# Reshaping a nanobody against a Shewanella DUF3630 protein

The target is a DUF3630 domain-containing protein from Shewanella: MKLLSAKLDPAALSIVIQAEVDFEQFEQFAEPLAAALDCDIRERQWGADRHQWLLNFEGSPLWLHYEFYGDICWISTDSANELDVLAFLLTLLAPHIQTA

The starting nanobody, numbered sequentially along its chain, is: QWQLVESGGGLVQAGGSLRLSCTASGFTISSFLLGWYRQTAGNEREWVALILSSGRTFYADSVKGRFTISRDNAKNTVYLQMNSLKPEDTAVYYCTAFDVSRYEVGGQYWGQGTPVTVSS

No affinity measurement backs what follows; structures and outcomes alike are computed predictions.

## The CDR2 edge and its neighbours

Is the binder mutation p.Arg56Asn favourable or unfavourable for binding? It is predicted to be unfavourable. Arg56, in CDR2, forms a salt bridge with target Glu82. Asparagine is shorter and uncharged, and the candidate has no reliably modelled complex, which suggests that the charge pair helps to anchor this loop. The starting design remains the baseline, the best design so far.

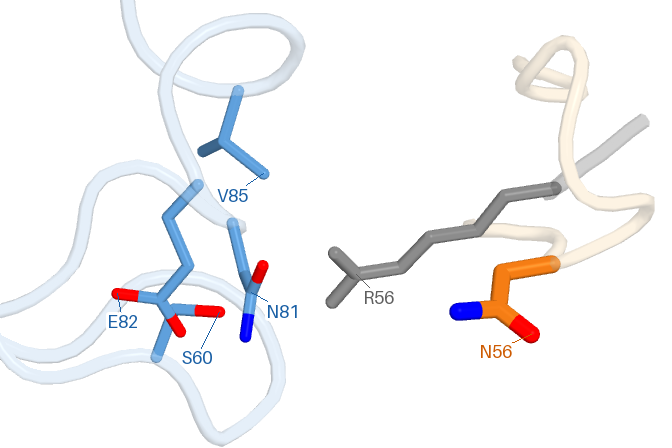
The p.Arg56Asn site beside target Ser60, Asn81, Glu82 and Val85, with the old side chain gray, the new one orange and target residues blue. Only one of the repeated predictions is pictured each time, with dashes for its possible hydrogen bonds; the text counts only contacts that most of the models share.

Which way does binding move with p.Leu33Glu, p.Arg56Ile, p.Phe58Val and p.Glu104Asp together? Downward, by prediction, so the baseline stays. The original side chains meet target Phe88, Glu82, the Phe57–Glu58 pair and Lys7, respectively. Their replacements cannot be placed with confidence. A charge beside an aromatic ring and the removal of a salt bridge are both plausible costs, but neither is isolated here.

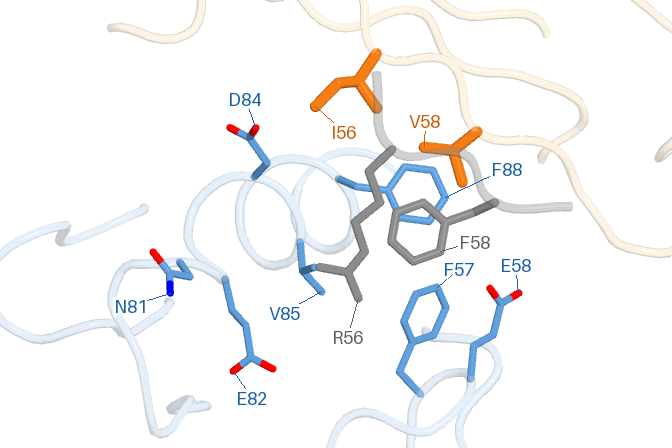
Binder p.Phe58Val and p.Arg56Ile among target residues including Phe57, Glu58, Glu82 and Val85.

## CDR3 between a target strand and helix

How do p.Leu52Phe and p.Val105Pro change affinity for the target? They raise predicted affinity, and both enter the baseline. In CDR2, Phe52 rests against target Asp84 as leucine does. In CDR3, Pro105 keeps valine's contacts with target Leu90 and Ala94 and also reaches Ile97. Elsewhere, binder Trp47 meets target Glu58, binder Phe58 meets target Val85, and binder Glu104 gains a salt bridge to target Lys7. A broader ring or a stiffer loop could each improve the fit.

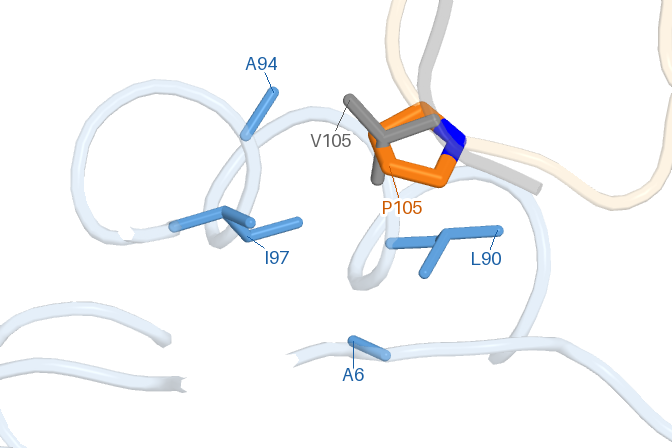
Binder p.Val105Pro with target Ala6, Leu90, Ala94 and Ile97.

Is binding strength gained, kept or sacrificed with p.Leu50Tyr, p.Phe58Leu, p.Tyr103Trp and p.Glu104Val? Much predicted strength is sacrificed, and none is kept. In the baseline, binder Leu50 touches target Phe88, binder Phe58 covers target Phe57, Glu58 and Val85, and binder Tyr103 lies along target Leu8 and Pro10. Valine cannot reproduce the salt bridge from binder Glu104 to target Lys7, but with no dependable structure for this candidate, the blame cannot be apportioned.

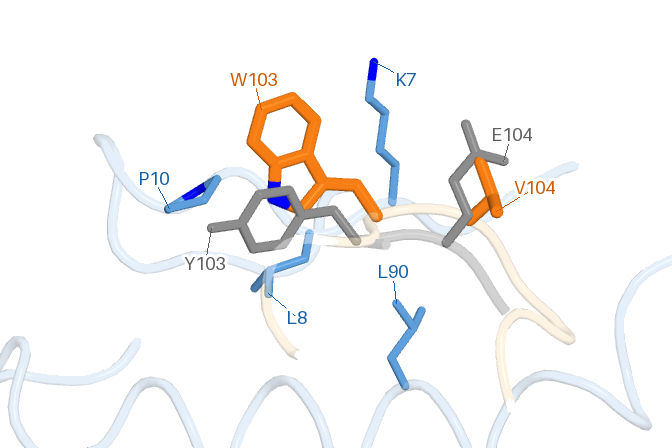
Binder p.Tyr103Trp and p.Glu104Val with target Lys7, Leu8, Pro10 and Leu90.

Is p.Tyr103Thr favourable or unfavourable? The prediction is favourable, and Thr103 joins the baseline. Both residues make a backbone-to-backbone hydrogen bond with Leu8, in a target strand, and both touch target Leu8 and Pro10. Threonine also fits against target Lys7. Its compact, beta-branched side chain tends to suit an extended backbone, which may help CDR3 lie alongside the strand.

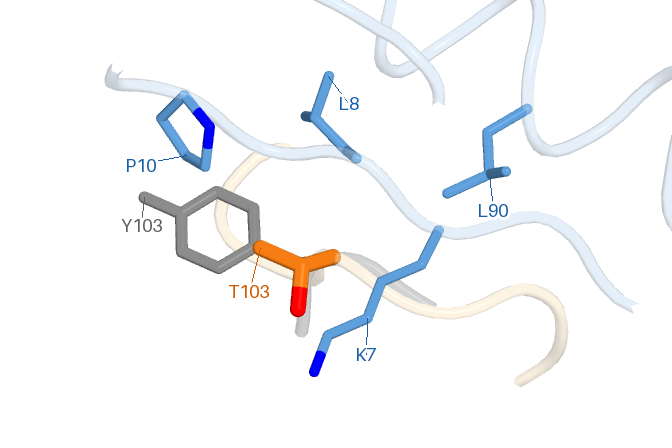
Binder p.Tyr103Thr with target Lys7, Leu8, Pro10 and Leu90.

In which direction does binding move with p.Phe52Leu and p.Thr103Tyr? Steeply downward in the prediction, leaving the baseline unchanged. The binder gives up the ring beside target Asp84 and the threonine along target Lys7, Leu8 and Pro10, and no convincing bound arrangement emerges. This candidate differs from the start only by Pro105, so proline alone seems insufficient to explain the earlier joint gain.

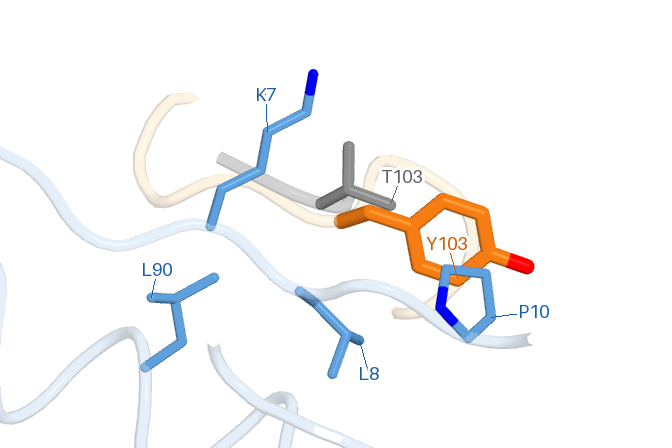
Binder p.Thr103Tyr with target Lys7, Leu8, Pro10 and Leu90.

What does p.Phe98His do to affinity? It raises computed affinity and is carried forward. In CDR3, Phe98 lies against Ala87 and Thr91 of the target helix, whereas His98 touches only Thr91. The contacts do not explain the gain. A smaller, more polar ring may simply be better suited to a place beside threonine's hydroxyl group.

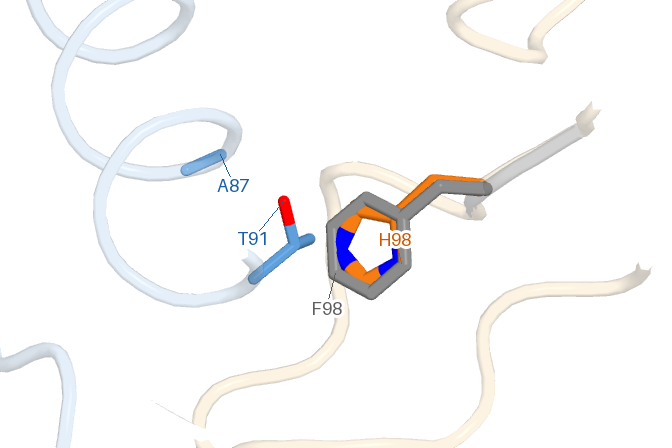
Binder p.Phe98His with target Ala87 and Thr91.

Do p.Phe58Thr and p.Pro105Phe add, preserve or sacrifice binding strength? They sacrifice a great deal of predicted strength and are dropped. Binder Thr58 hydrogen-bonds to target Glu58 but loses the ring's contacts with target Phe57 and Val85. Binder Phe105 keeps proline's partners and adds target Ala6 and Leu93, and further contacts appear elsewhere. Lost aromatic packing at 58 or lost rigidity at 105 may outweigh these additions, since touching more of the target need not mean fitting it better.

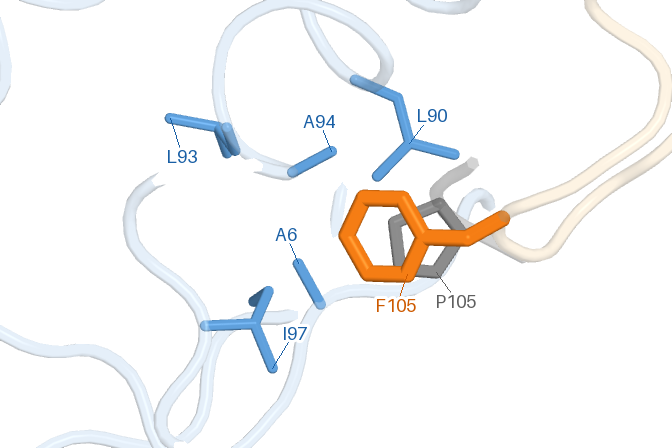
Binder p.Pro105Phe with target Ala6, Leu90, Leu93, Ala94 and Ile97.

## Around target Asp84, Phe88 and Leu8

Taken alone, is p.Phe52Leu favourable or unfavourable? It is strongly unfavourable in the prediction, so Phe52 stays. Either side chain reaches target Asp84, but with leucine, binder Val100 also loses contact with target Ala87. This candidate isolates the value of phenylalanine, whose broad, flat ring may seat the binder better against the helix.

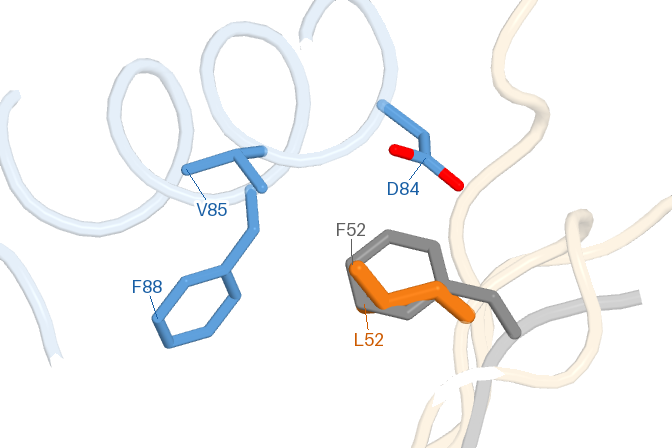
Binder p.Phe52Leu with target Asp84, Val85 and Phe88.

Where does binding go with p.Thr103Tyr by itself? Predicted binding falls sharply, and Thr103 is retained. Tyrosine preserves the backbone hydrogen bond to target Leu8 and the packing against Leu8 and Pro10, but misses target Lys7. Because the hydrogen bond survives, the difference probably lies in how the side chain fits along the strand.

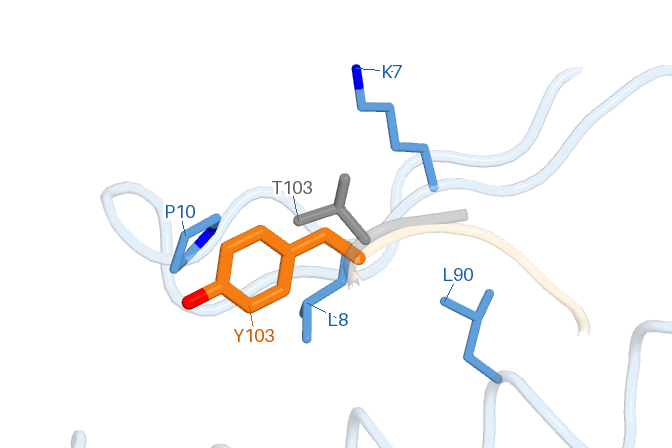
The p.Thr103Tyr site beside target Lys7, Leu8, Pro10 and Leu90.

How does affinity respond to p.Leu33Gly with p.Leu50Tyr? It is expected to drop greatly, and the baseline stands. Both leucines, in CDR1 and CDR2 respectively, press against target Phe88. Tyr50 still reaches that ring, but Gly33, lacking a side chain, makes no lasting contact. New contacts from binder Phe52 to target Val85 and binder His98 to target Ala87 do not compensate. A gap at 33, crowding at 50, or both could be responsible.

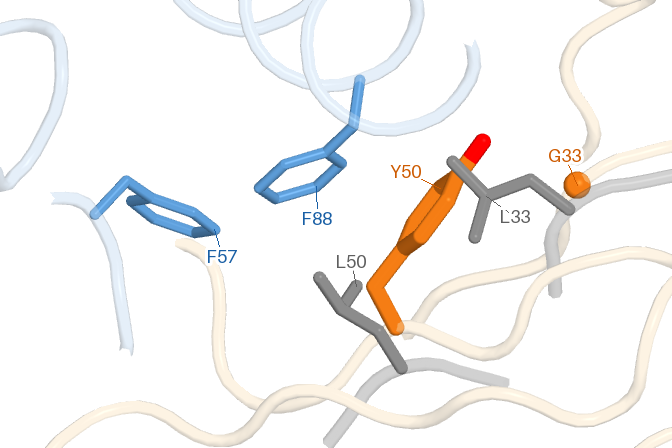
Binder p.Leu50Tyr and p.Leu33Gly with target Phe57 and Phe88.

Does p.Thr103Asp improve binding strength or give some up? It gives up much of the modelled strength and is set aside. Aspartate keeps the backbone hydrogen bond and packing with target Leu8 but loses target Lys7 and Pro10. Despite the nearby lysine, no salt bridge appears. The site seems to reward threonine's shape and methyl group more than a complementary charge.

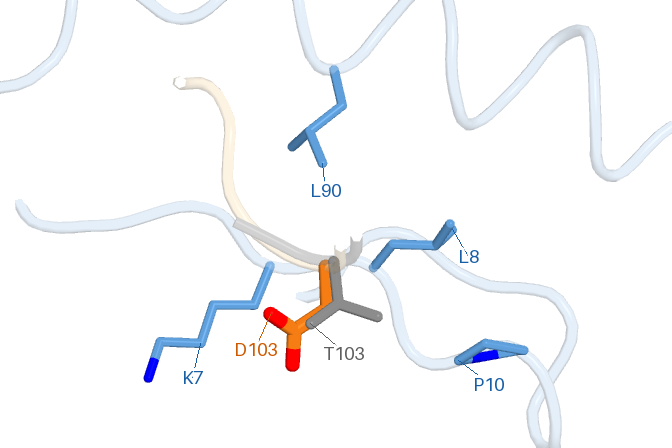
Binder p.Thr103Asp with target Lys7, Leu8, Pro10 and Leu90.

Does p.Leu50Thr count as favourable or unfavourable? It is predicted to be highly unfavourable, so Leu50 remains. Leucine offers a hydrophobic surface to target Phe88, while threonine is shorter and partly polar. The mutant complex is too uncertain to read contacts from, but poorer burial of that ring is a reasonable inference.

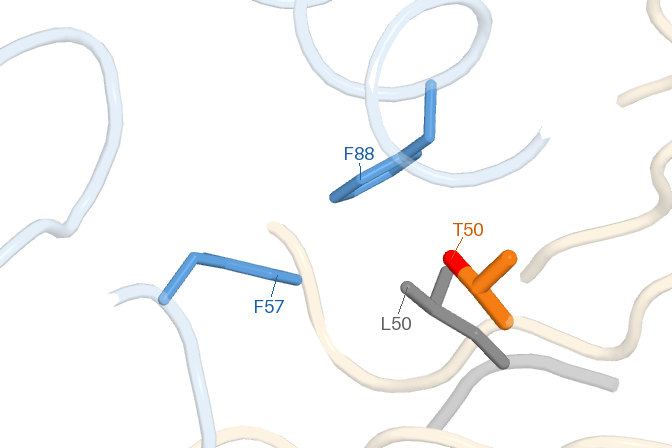
Binder p.Leu50Thr with target Phe57 and Phe88.

Which way does binding shift with p.Leu33Ile, p.Ser53Thr, p.Ser101Arg and p.Arg102Ser? Upward, by prediction, and all four pass into the baseline. Binder Ile33 keeps target Phe88 and adds Asp84. Binder positions 53 and 101 have no persistent partner before or after, and 102 only grazes target Leu8 and Leu90 in either form. Target Val85 switches from binder Phe58 to Phe52, and binder Val100 leaves target Ala87. Isoleucine's added contact is a tempting explanation, but no candidate tests it alone.

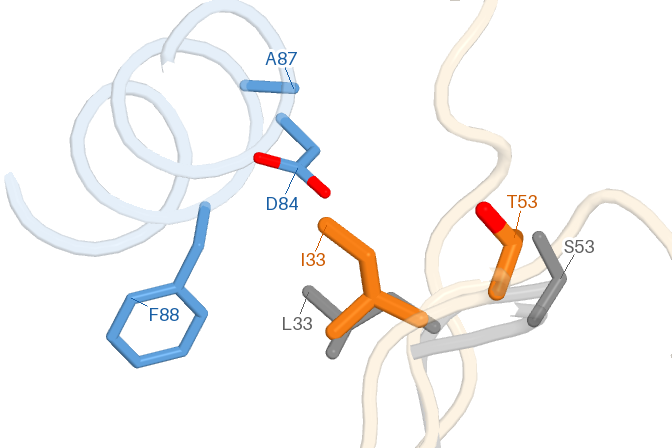
Binder p.Leu33Ile and p.Ser53Thr with target Asp84, Ala87 and Phe88.

## The ends and flanks of the target helix

How does p.Pro105Leu change affinity? It lowers predicted affinity, and proline is kept. In the current baseline, binder Pro105 touches target Leu90 and Ala94. Leucine extends this to target Ile97, while binder His98 and Glu104 gain packing against target Ala87 and Lys7, respectively. These gains do not account for the decline. As in the candidate containing Phe105, losing proline's restraint on the backbone may cost more than extra reach returns.

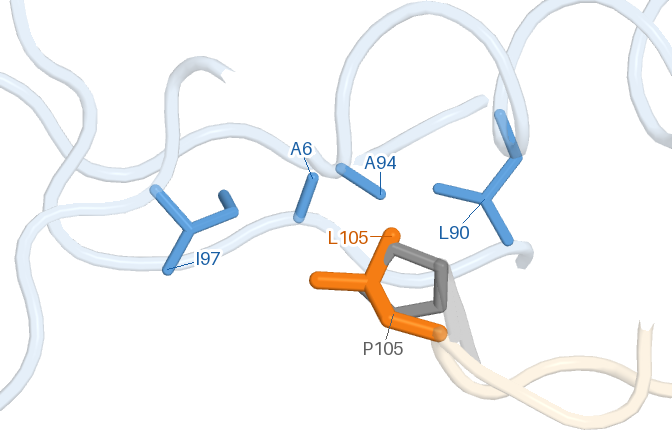
Binder p.Pro105Leu with target Ala6, Leu90, Ala94 and Ile97.

On this baseline, is strength gained, preserved or sacrificed with p.Phe52Leu? Predicted strength is sacrificed, so Phe52 stays. Its ring now spans target Asp84, Val85 and Phe88, whereas leucine reaches only Asp84. Binder Phe58 regains target Val85 without making up the difference. The penalty is smaller than before, but again suggests that the larger ring covers the helix better.

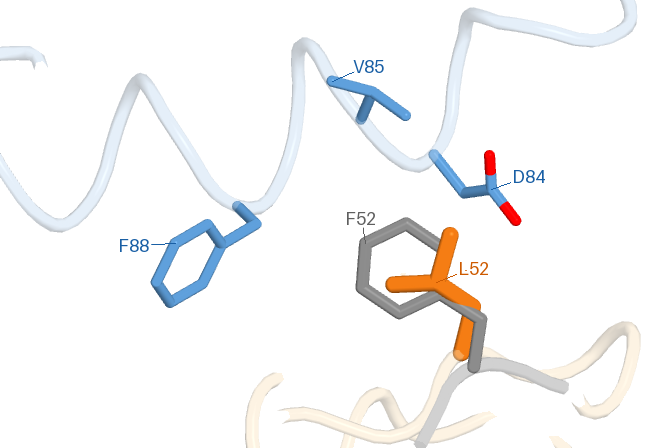
The p.Phe52Leu site beside target Asp84, Val85 and Phe88.

Is the pairing of p.Leu50Val and p.Thr103Trp favourable or unfavourable? It is computed to be very unfavourable, and neither is adopted. Binder Val50 still touches target Phe88, but binder Ile33 no longer does, and binder Trp47 trades target Glu58 for Leu92. Binder Trp103, like tyrosine, keeps the backbone bond and target Leu8 and Pro10 while missing Lys7. Looser packing around Phe88 and a poorer fit along the strand could both contribute.

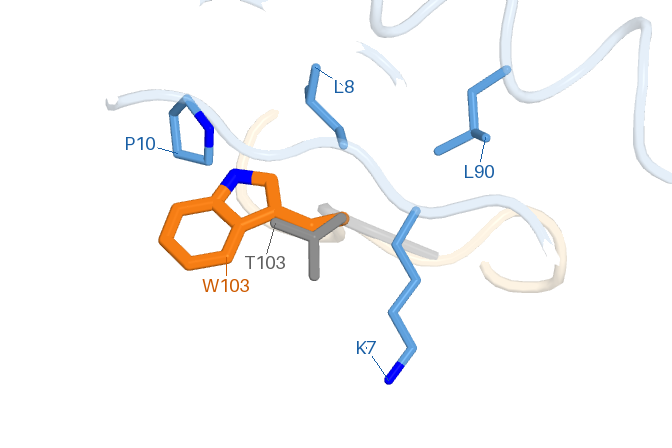
Binder p.Thr103Trp with target Lys7, Leu8, Pro10 and Leu90.

In which direction do p.Leu50Phe, p.Arg56Ser, p.Phe58Tyr and p.Tyr59Val move binding? Far downward in the prediction, and the baseline holds. There, binder Leu50 meets target Phe88, and binder Arg56 hydrogen-bonds to target Ser60 while pairing with Glu82. Binder Phe58 rests on target Phe57 and Glu58, the latter only brushed by binder Tyr59. The candidate yields no trustworthy structure. Serine lacks arginine's reach and charge, but the accompanying mutations may also contribute.

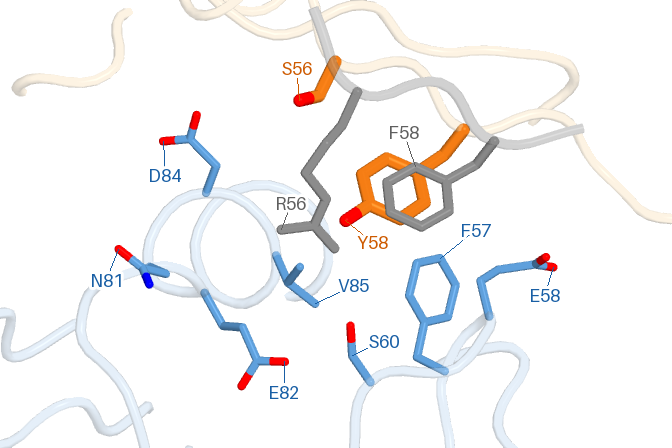
Binder p.Phe58Tyr and p.Arg56Ser among target residues including Phe57, Glu58, Ser60 and Glu82.

## The interface as a whole

The best design carries p.Leu33Ile, p.Leu52Phe, p.Ser53Thr, p.Phe98His, p.Ser101Arg, p.Arg102Ser, p.Tyr103Thr and p.Val105Pro. Its interface is confidently modelled, and it is predicted to bind far better than the starting nanobody.

Its sequence is: QWQLVESGGGLVQAGGSLRLSCTASGFTISSFILGWYRQTAGNEREWVALIFTSGRTFYADSVKGRFTISRDNAKNTVYLQMNSLKPEDTAVYYCTAHDVRSTEPGGQYWGQGTPVTVSS

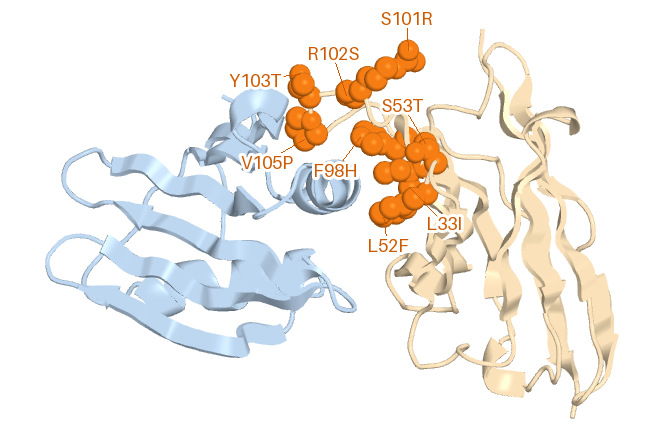
The final complex, with the target pale blue, the binder pale orange and side chains that differ from the start as orange spheres.

The predictions favour a well-fitted hydrophobic cluster around target Phe88: leucine at binder position 50, phenylalanine at 52 and an aliphatic residue such as isoleucine at 33. Framework Trp47, never varied, joins this cluster and hydrogen-bonds to target Asp38. Nearby, they favour arginine at 56, paired with target Glu82. Binder Phe58 also seems worth keeping, although it is only ever replaced alongside other mutations.

In CDR3, they favour histidine over phenylalanine at 98, proline over larger hydrophobic residues at 105, and a compact threonine at 103, which touches target Lys7 and Pro10 while its backbone bonds to Leu8. Binder Glu104 adds a salt bridge to that lysine, though its value is not tested alone.

The predictions argue against a small polar residue at 50, leucine at 52, a short neutral residue at 56, and bulky aromatics or aspartate at 103. Across this surface, matching the local shape appears to matter more than accumulating contacts.